Tuning a minibinder against ribosomal protein L7ae

A glutamine with a lysine beside it stands out on a helix of the 50S ribosomal protein L7ae from Bacillota, the target of this exercise. The rest of the site includes a strand rich in basic residues and a loop carrying isoleucine, glutamate and valine. All structures and binding outcomes here were predicted by computer, and none was measured.

Target sequence: MTGGRDGATIPECAQSQDPPDLAAIERCFRAARRKTVGTKQTLKAIKNESPRLVLVAEDADPQVVRPILELCRERRLAVVRVASMLELGRCCGIEVGAATASVIG

Starting minibinder, 86 residues: MLDKVIKEVKGPNYAALKIIDEAGSIMIDNEAIVKKASPKIAKEFEKTWDDFERDLYKINKMSKKELIKMLKDYEKKFKKILKKLQ

Computed backbone of the complex, before any changes:
Amino acid sequence: MTGGRDGATIPECAQSQDPPDLAAIERCFRAARRKTVGTKQTLKAIKNESPRLVLVAEDADPQVVRPILELCRERRLAVVRVASMLELGRCCGIEVGAATASVIG
Amino acid sequence: MLDKVIKEVKGPNYAALKIIDEAGSIMIDNEAIVKKASPKIAKEFEKTWDDFERDLYKINKMSKKELIKMLKDYEKKFKKILKKLQ
């Protein structure tokens, strides 16, 4: 085996108050065994799985993301905000804007 | 199992993220069922889901007809896997 794949710990990404480290987030999603992209999937993951990281786009419709943020607060889940839906989608490996996403394992 | 997703694609306008989100939501529900029933079959389900997700993330590179065919082909694969639980 040539070199192991490095995994980023989600708590480190969530601890920063600087602009989010998009490269670290992208590495985390690429290494994830399971992830969600989209609000319906992400709500299910928060209810059923306790994701290690939840992403929310700053430019997303507040009515769409508010249930996510409320549940994350109640469940004490790590939330990282990214500037735009397009950046969020790119972090997840798709060329589609998304309001929310999560890493489960 | 993917009927709702296929119906959405056949409609007049579909959003790529809505298709990805709905399909993924269905996969989450079905994986939960399979994991409780059989760890061996759950591994097969997960492998097929990984392939499906990889292809589905190319949605912007597919025509409507190509997307419908891909969804139907994966639906058949998933139904075959789920039948093993019976």
């Amino acid at each position: 085996m040539t070199g192991g794949r490095d995994g980023a710990t989600i708590p480190e990404c969530a601890q920063s108050q600087d602009p989010p480290d998009l490269a670290a987030i992208e590495r985390c999603f690429r290494a994830a065994r399971r992830k969600t992209v989209g609000t319906k999937q992400t709500l299910k993951a928060i209810k059923n799985e306790s994701p290690r990281l939840v992403l929310v786009a700053e430019d997303a419709d507040p009515q769409v993301v508010r249930p996510i943020l409320e549940l994350c607060r109640e469940r004490r889940l790590a939330v990282v905000r990214v500037a735009s839906m397009l950046e969020l989608g790119r972090c997840c490996g798709i060329e589609v804007g998304a309001a929310t996403a999560s890493v489960i394992g | 199992m993917l009927d709702k997703v296929i119906k959405e694609v056949k409609g007049p306008n579909y959003a790529a993220l809505k298709i990805i989100d709905e399909a993924g939501s269905i996969m989450i529900d079905n994986e939960a069922i399979v994991k409780k029933a059989s760890p061996k079959i759950a591994k097969e389900f997960e492998k097929t889901w990984d392939d499906f997700e990889r292809d589905l993330y190319k949605i912007n590179k597919m025509s409507k007809k190509e997307l419908i065919k891909m969804l139907k082909d994966y639906e058949k694969k998933f139904k075959k896997i789920l039948k093993k639980l019976q």

The glutamine was the target's Q41, in a helical stretch with T39, K40, K44 and A45. The strand ran from R33 to V37, and the loop from G93 to A98. From the binder's helix 2, D21 hydrogen-bonded to the target backbone at T39, K40 and Q41, while S25 and D29 engaged K44. The binder's helix 3 faced the strand and loop. Each variant was made from the running best, initially this starting design, and compared with it.

1. I20->L/W49->E was predicted to make the binder hold the target far more loosely. In helix 2, L20 kept the backbone hydrogen bond to the target's Q41 and added contact with I94. In helix 3, W49 had rested against the target's R34, which E49 only grazed despite its complementary charge. The binder's Y57 also exchanged the target's I94 for F29. Either mutation could have been responsible, and neither was kept.

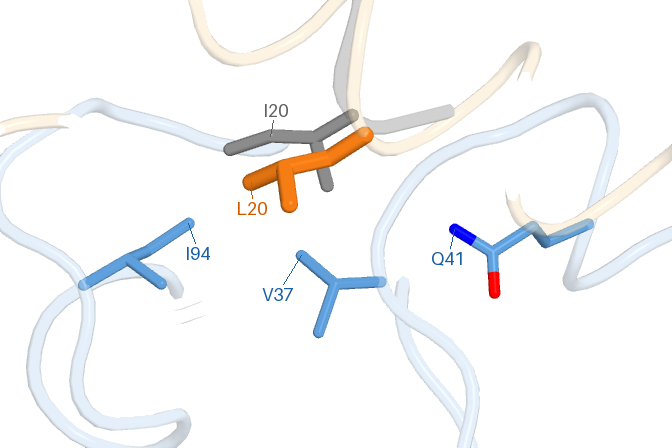
I20->L beside the target's V37, Q41 and I94, with the old side chain in gray, the new one in orange and target residues in blue. Only one of the repeated predictions is pictured each time, with dashes for its possible hydrogen bonds; the description keeps to bonds found in a majority of the models.

2. N60->A/K61->R rendered the binder more potent in the prediction. Both positions lay in helix 3, by the target's loop. N60 had hydrogen-bonded to the backbone of the target's E95, whereas A60 merely brushed I94, E95 and V96. K61 had made no lasting contact, but R61 formed a salt bridge with E95. Arginine's longer reach and broad charged tip plausibly outweighed the lost hydrogen bond, although the mutations were not tested separately. This variant became the running best.

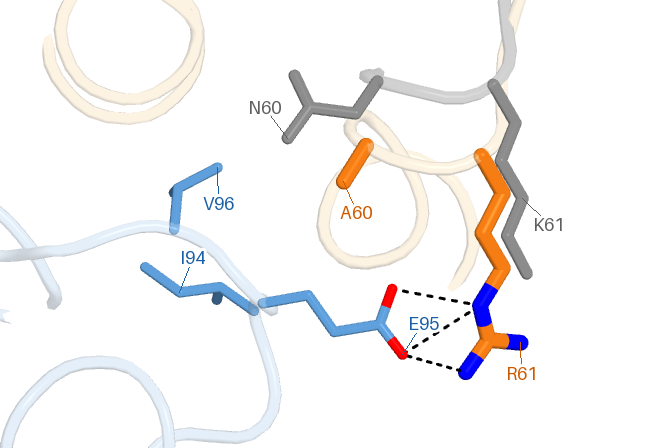
N60->A/K61->R with the target's I94, E95 and V96.

3. For I28->M, predicted affinity improved. The helix 2 isoleucine had lain against the target's Q41 and K44. Methionine kept those neighbors and also reached T36 and A45. Its long, flexible, unbranched side chain probably filled space between the target's helix and strand that isoleucine could not reach. M28 joined the running best.

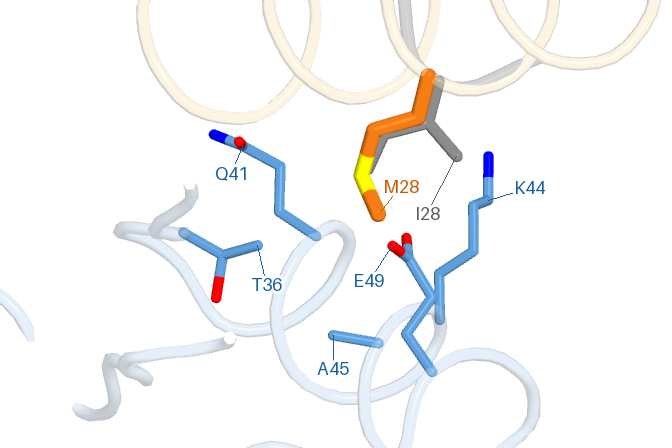
I28->M among the target's T36, Q41, K44, A45 and E49.

4. Computed binding for L17->K/M28->V was much weaker. The binder's L17 had touched the target's A98, and M28 had spanned T36, Q41, K44 and A45. The variant could not be placed reliably on the target, so its contacts were unknown. Lysine brought charge to a nonpolar contact and valine shortened the reach at position 28, and either could have hurt. Both were discarded.

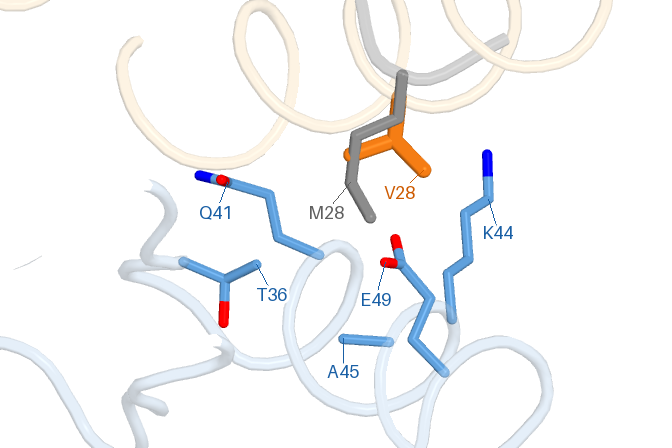
M28->V with the target's T36, Q41, K44, A45 and E49.

5. With S25->D/M28->S, the binder likely ranked far below the running best. In helix 2, S25 had touched the target's K40 and hydrogen-bonded to K44. Aspartate might seem a natural partner for those lysines, but no dependable binding arrangement emerged. Serine at position 28 also removed most of methionine's nonpolar surface, so the effect of the added charge could not be judged. The pair was dropped.

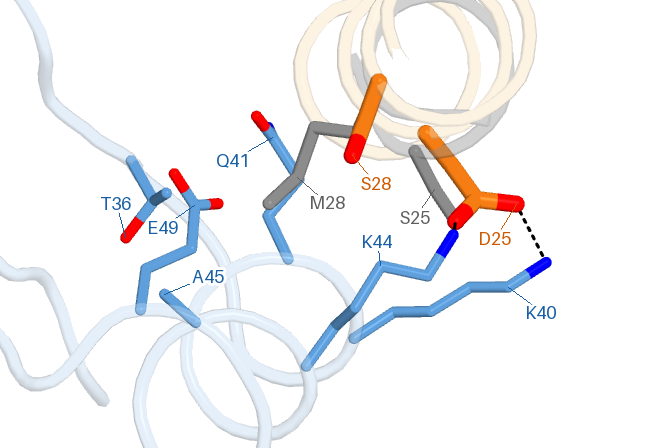
S25->D/M28->S with the target's T36, K40, Q41, K44, A45 and E49.

6. Y57->K left the binder with a far looser predicted grip. The helix 3 tyrosine had lain across the target's K35, V37 and I94, while lysine only skimmed G93 and E95. The binder's I20 lost contact with I94, A60 lost E95, and E53 lost its salt bridge to K35. A broad aromatic ring apparently covered this largely nonpolar patch in a way that a slender, charged chain could not. Y57 stayed.

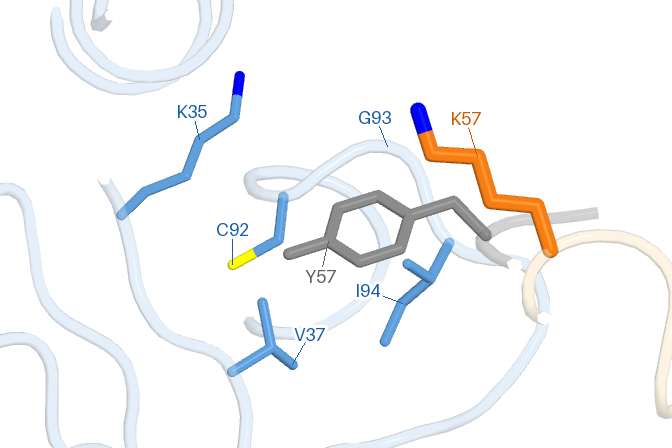
Y57->K near the target's K35, V37, C92, G93 and I94.

7. G24->Y/M28->Y rendered the binder much less potent in the model. The binder's G24 had sat just within reach of the target's Q41, one helical turn from M28. The variant's position on the target was too uncertain to read contacts from. Two large rings may have crowded a face where helix 2 approached the target closely, and the variant was set aside.

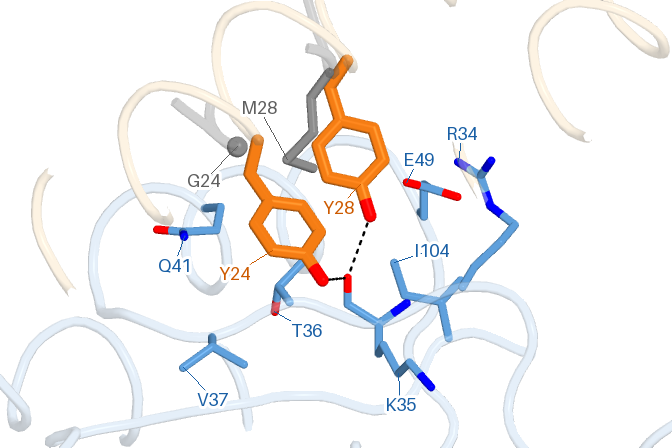
G24->Y/M28->Y with the target's R34 through V37, Q41 and E49.

8. For S25->W/R61->N, predicted affinity was severely compromised. The mutations replaced the binder's small hydrogen-bonding partner for the target's K44 with a bulky ring, and its salt-bridge partner for E95 with a shorter, neutral amide. No trustworthy complex resulted. Because separate parts of the interface changed together, neither mutation could be singled out, and neither was retained.

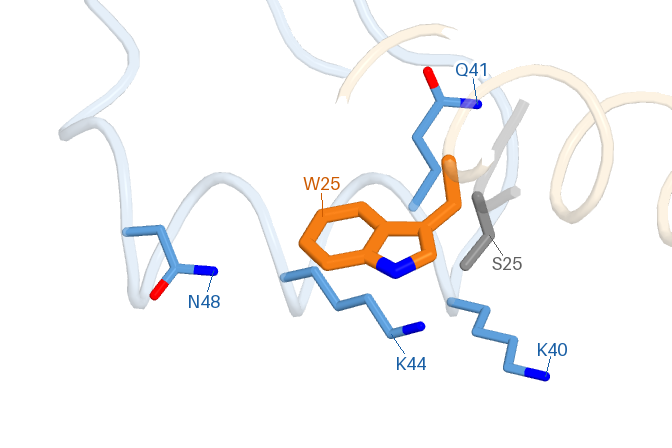
S25->W beside the target's K40, Q41, K44 and N48.

9. Computed binding for D21->E/S25->N was much weaker. The binder's D21 had nestled against the target's G38 and K40 while hydrogen-bonding to the backbone of T39, K40 and Q41. A short carboxylate suits the exposed amide groups at the start of a helix, and glutamate's extra carbon could have spoiled that geometry. Asparagine also enlarged the residue facing the target's K44. Without a reliable model of the complex, both explanations remained conjecture. The running best stood.

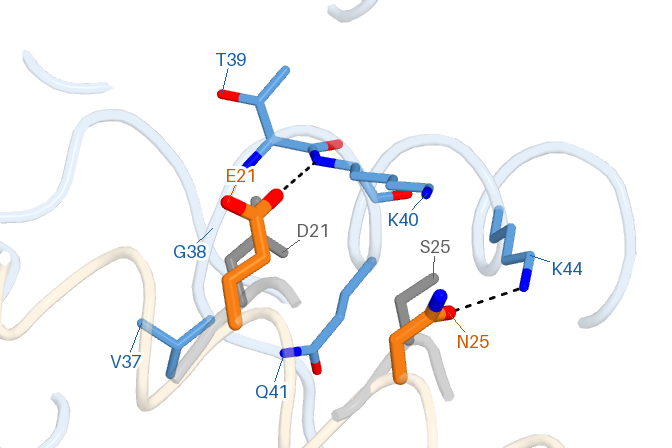
D21->E/S25->N with the target's V37 through Q41 and K44.

10. With L17->A/E46->R, the binder likely ranked above the running best. In helix 2, A17 preserved the contact with the target's A98, and nearby I20 gained contact with V37. In helix 3, E46 had had no steady partner, while R46 sat close to the target's like-charged R34, which the binder's W49 no longer touched. The smaller alanine may have let helix 2 settle more snugly, but the contacts offered no clear benefit from arginine, and neither mutation was isolated. Both were carried forward.

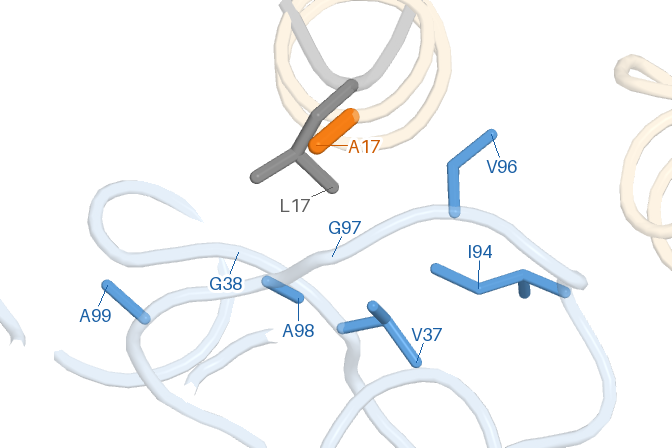
L17->A with the target's V37, G38, I94 and V96 through A99.

11. I20->A/R46->M was predicted to loosen binding greatly. The binder's I20 had rested on the target's V37 and I94 and made a backbone hydrogen bond to Q41. A20 made only glancing contact with Q41 and I94. M46 removed the like-charge pairing with the target's R34 but scarcely touched it. Lost nonpolar contact at position 20 was a plausible cause, though not a demonstrated one. The variant was rejected.

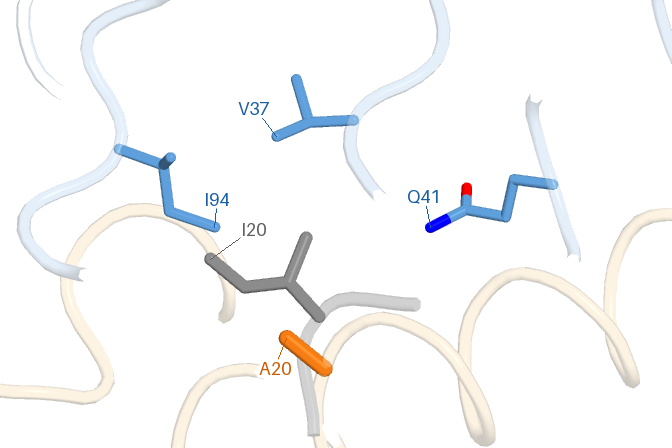
I20->A beside the target's V37, Q41 and I94.

12. I20->Y rendered the binder far less potent in the prediction. Tyrosine retained isoleucine's contacts with the target's V37, I94 and Q41, but its surroundings shifted. The binder's Y57 lost V37, E53 lost its salt bridge to K35, and contact with V96 passed from A16 to A17. The ring perhaps displaced its neighbors. Together with the leucine and alanine variants, this suggested that shape mattered here as well as hydrophobicity. I20 was kept.

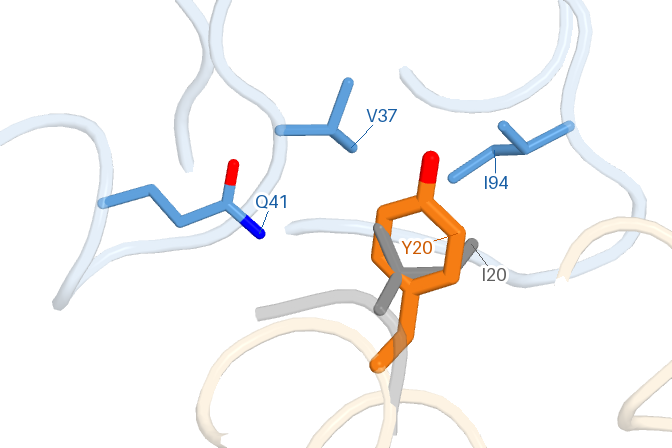
I20->Y beside the target's V37, Q41 and I94.

13. For E53->Q, predicted affinity was essentially unaltered. The helix 3 glutamate had leaned on the target's K35 and formed a salt bridge with it, whereas glutamine hydrogen-bonded to the K35 backbone. The binder's I20 lost contact with V37, and Y57 with K35. One polar interaction apparently substituted for another, so losing this salt bridge was unlikely to explain the earlier large drops by itself. The running best retained E53.

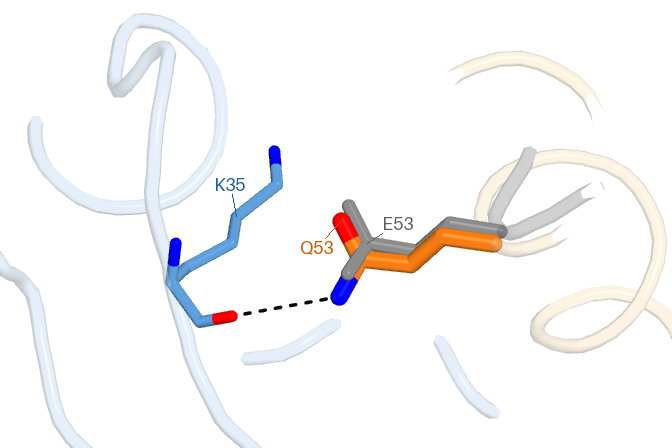
E53->Q beside the target's K35.

14. Computed binding for G24->L/Y57->K was much weaker. Leucine added bulk where the binder's G24 had approached the target's Q41, and lysine removed the ring covering K35, V37 and I94. No convincing placement was found. Since Y57->K alone had already caused a large predicted loss, this variant revealed little about L24. It was not adopted.

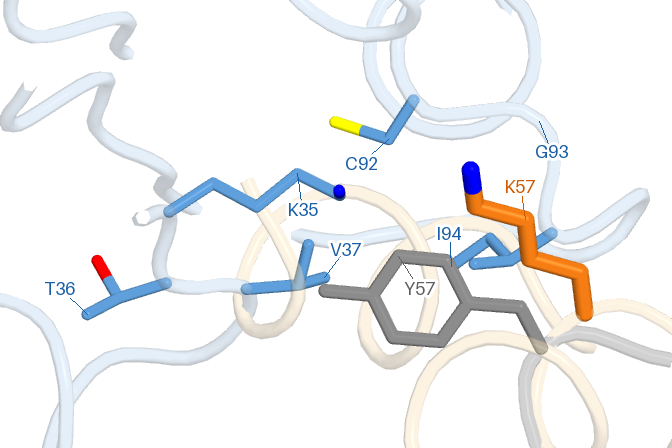
Y57->K near the target's K35, T36, V37, C92, G93 and I94, with the variant laid onto the earlier design's pose.

15. With E31->Q, the binder likely ranked far below the running best. In that design, E31 of helix 2 formed a salt bridge with the target's R34, which glutamine hardly reached. The binder's S25 also lost its backbone hydrogen bond to K44, and E53 its salt bridge to K35. Charge seemed to matter here, unlike at position 53, perhaps because E31 also offset the binder's R46 near R34. E31 remained.

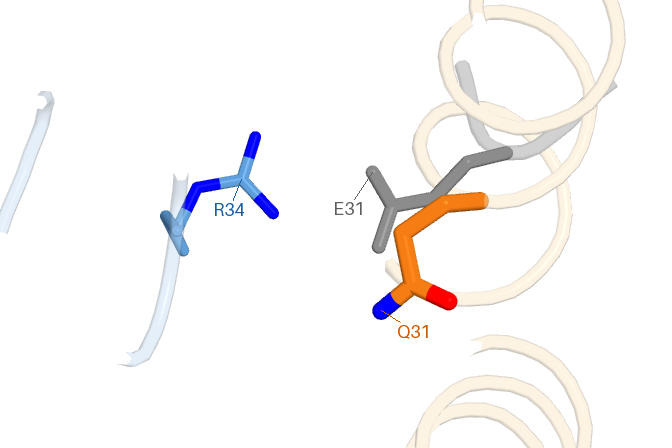
E31->Q beside the target's R34.

16. A60->Y made the binder hold the target more loosely in the model. The helix 3 alanine had rested against the target's E95. Tyrosine kept that contact and added a hydrogen bond to E95, while the binder's I20 lost contact with V37. These changes did not readily explain the decline, since E53->Q had shed the same V37 contact at no evident cost. A60 was retained.

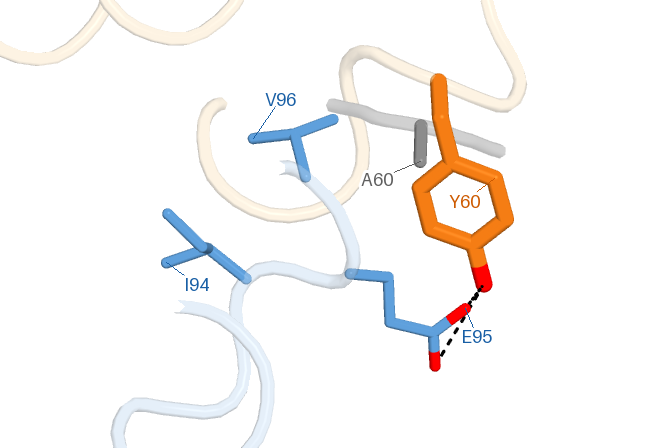
A60->Y with the target's I94, E95 and V96.

17. K43->R/E53->Q rendered the binder neither more nor less potent, as predicted against the running best. Position 43 in helix 3 made no persistent target contact with either side chain. Q53 again replaced the salt bridge to the target's K35 with a hydrogen bond to its backbone. The result matched E53->Q alone, suggesting that R43 contributed little, and the running best was unchanged.

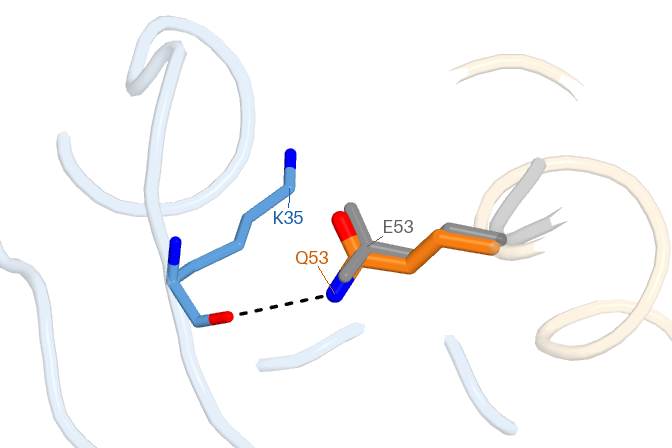
E53->Q next to the target's K35.

18. For I20->E/D21->L, predicted affinity was severely compromised. Glutamate put a charge at the binder position that had faced the target's nonpolar V37 and I94. Leucine removed the carboxylate that had bonded to the backbone of T39, K40 and Q41. The complex could not be modelled with confidence. Both side chains appeared mismatched to their surroundings, though their separate costs were unknown, and neither was kept.

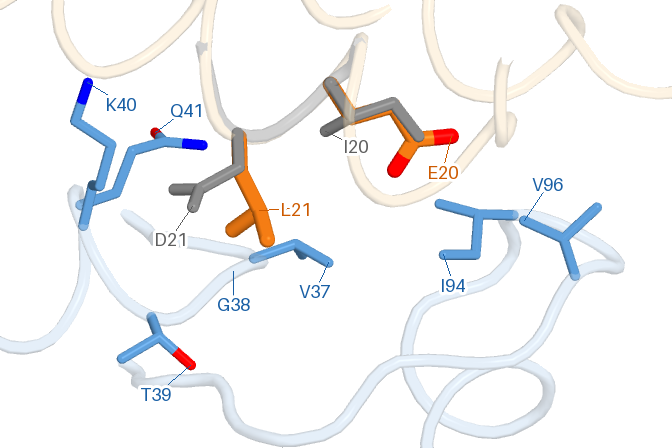
I20->E/D21->L with the target's V37 through Q41, I94 and V96, the variant laid onto the earlier design's pose.

The best design overall was variant 10, carrying L17->A/I28->M/E46->R/N60->A/K61->R. It was predicted to bind far better than the starting design, with a confidently modelled interface.

Final sequence: MLDKVIKEVKGPNYAAAKIIDEAGSIMMDNEAIVKKASPKIAKEFRKTWDDFERDLYKIARMSKKELIKMLKDYEKKFKKILKKLQ

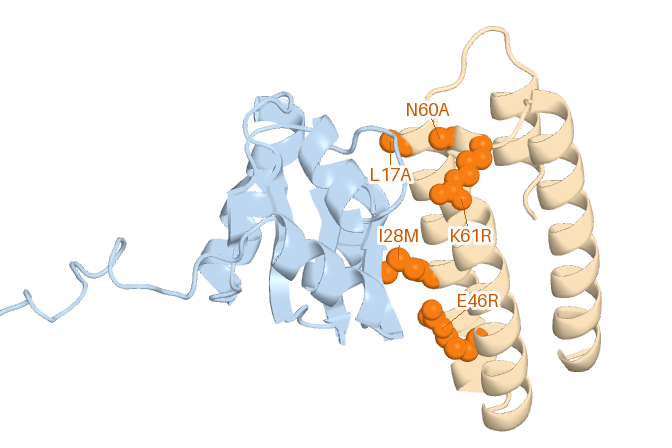
The whole final complex, with the target in pale blue, the binder in pale orange and side chains that differ from the start as orange spheres.

The predictions favored a binder with closely fitted nonpolar side chains: isoleucine at position 20 against the target's V37 and I94, methionine at 28 reaching T36 and A45, and tyrosine at 57 across K35, V37 and I94. They also favored glutamate at 31 to pair with the target's R34, while position 53 accepted glutamate or glutamine opposite K35. Each of these preferences was supported by a single mutation.

Paired mutations gave more tentative support to the binder's D21 at the start of the target's helix, small residues at 24 and 25 by Q41 and K44, alanine at 17 by A98, and A60 with R61 at E95. The favored design also carried R46, with no clear contribution of its own. The predictions argued against tyrosine at 20 or 60, lysine at 57 and neutralizing E31, and more cautiously against shortening M28, replacing D21 or enlarging G24 and S25.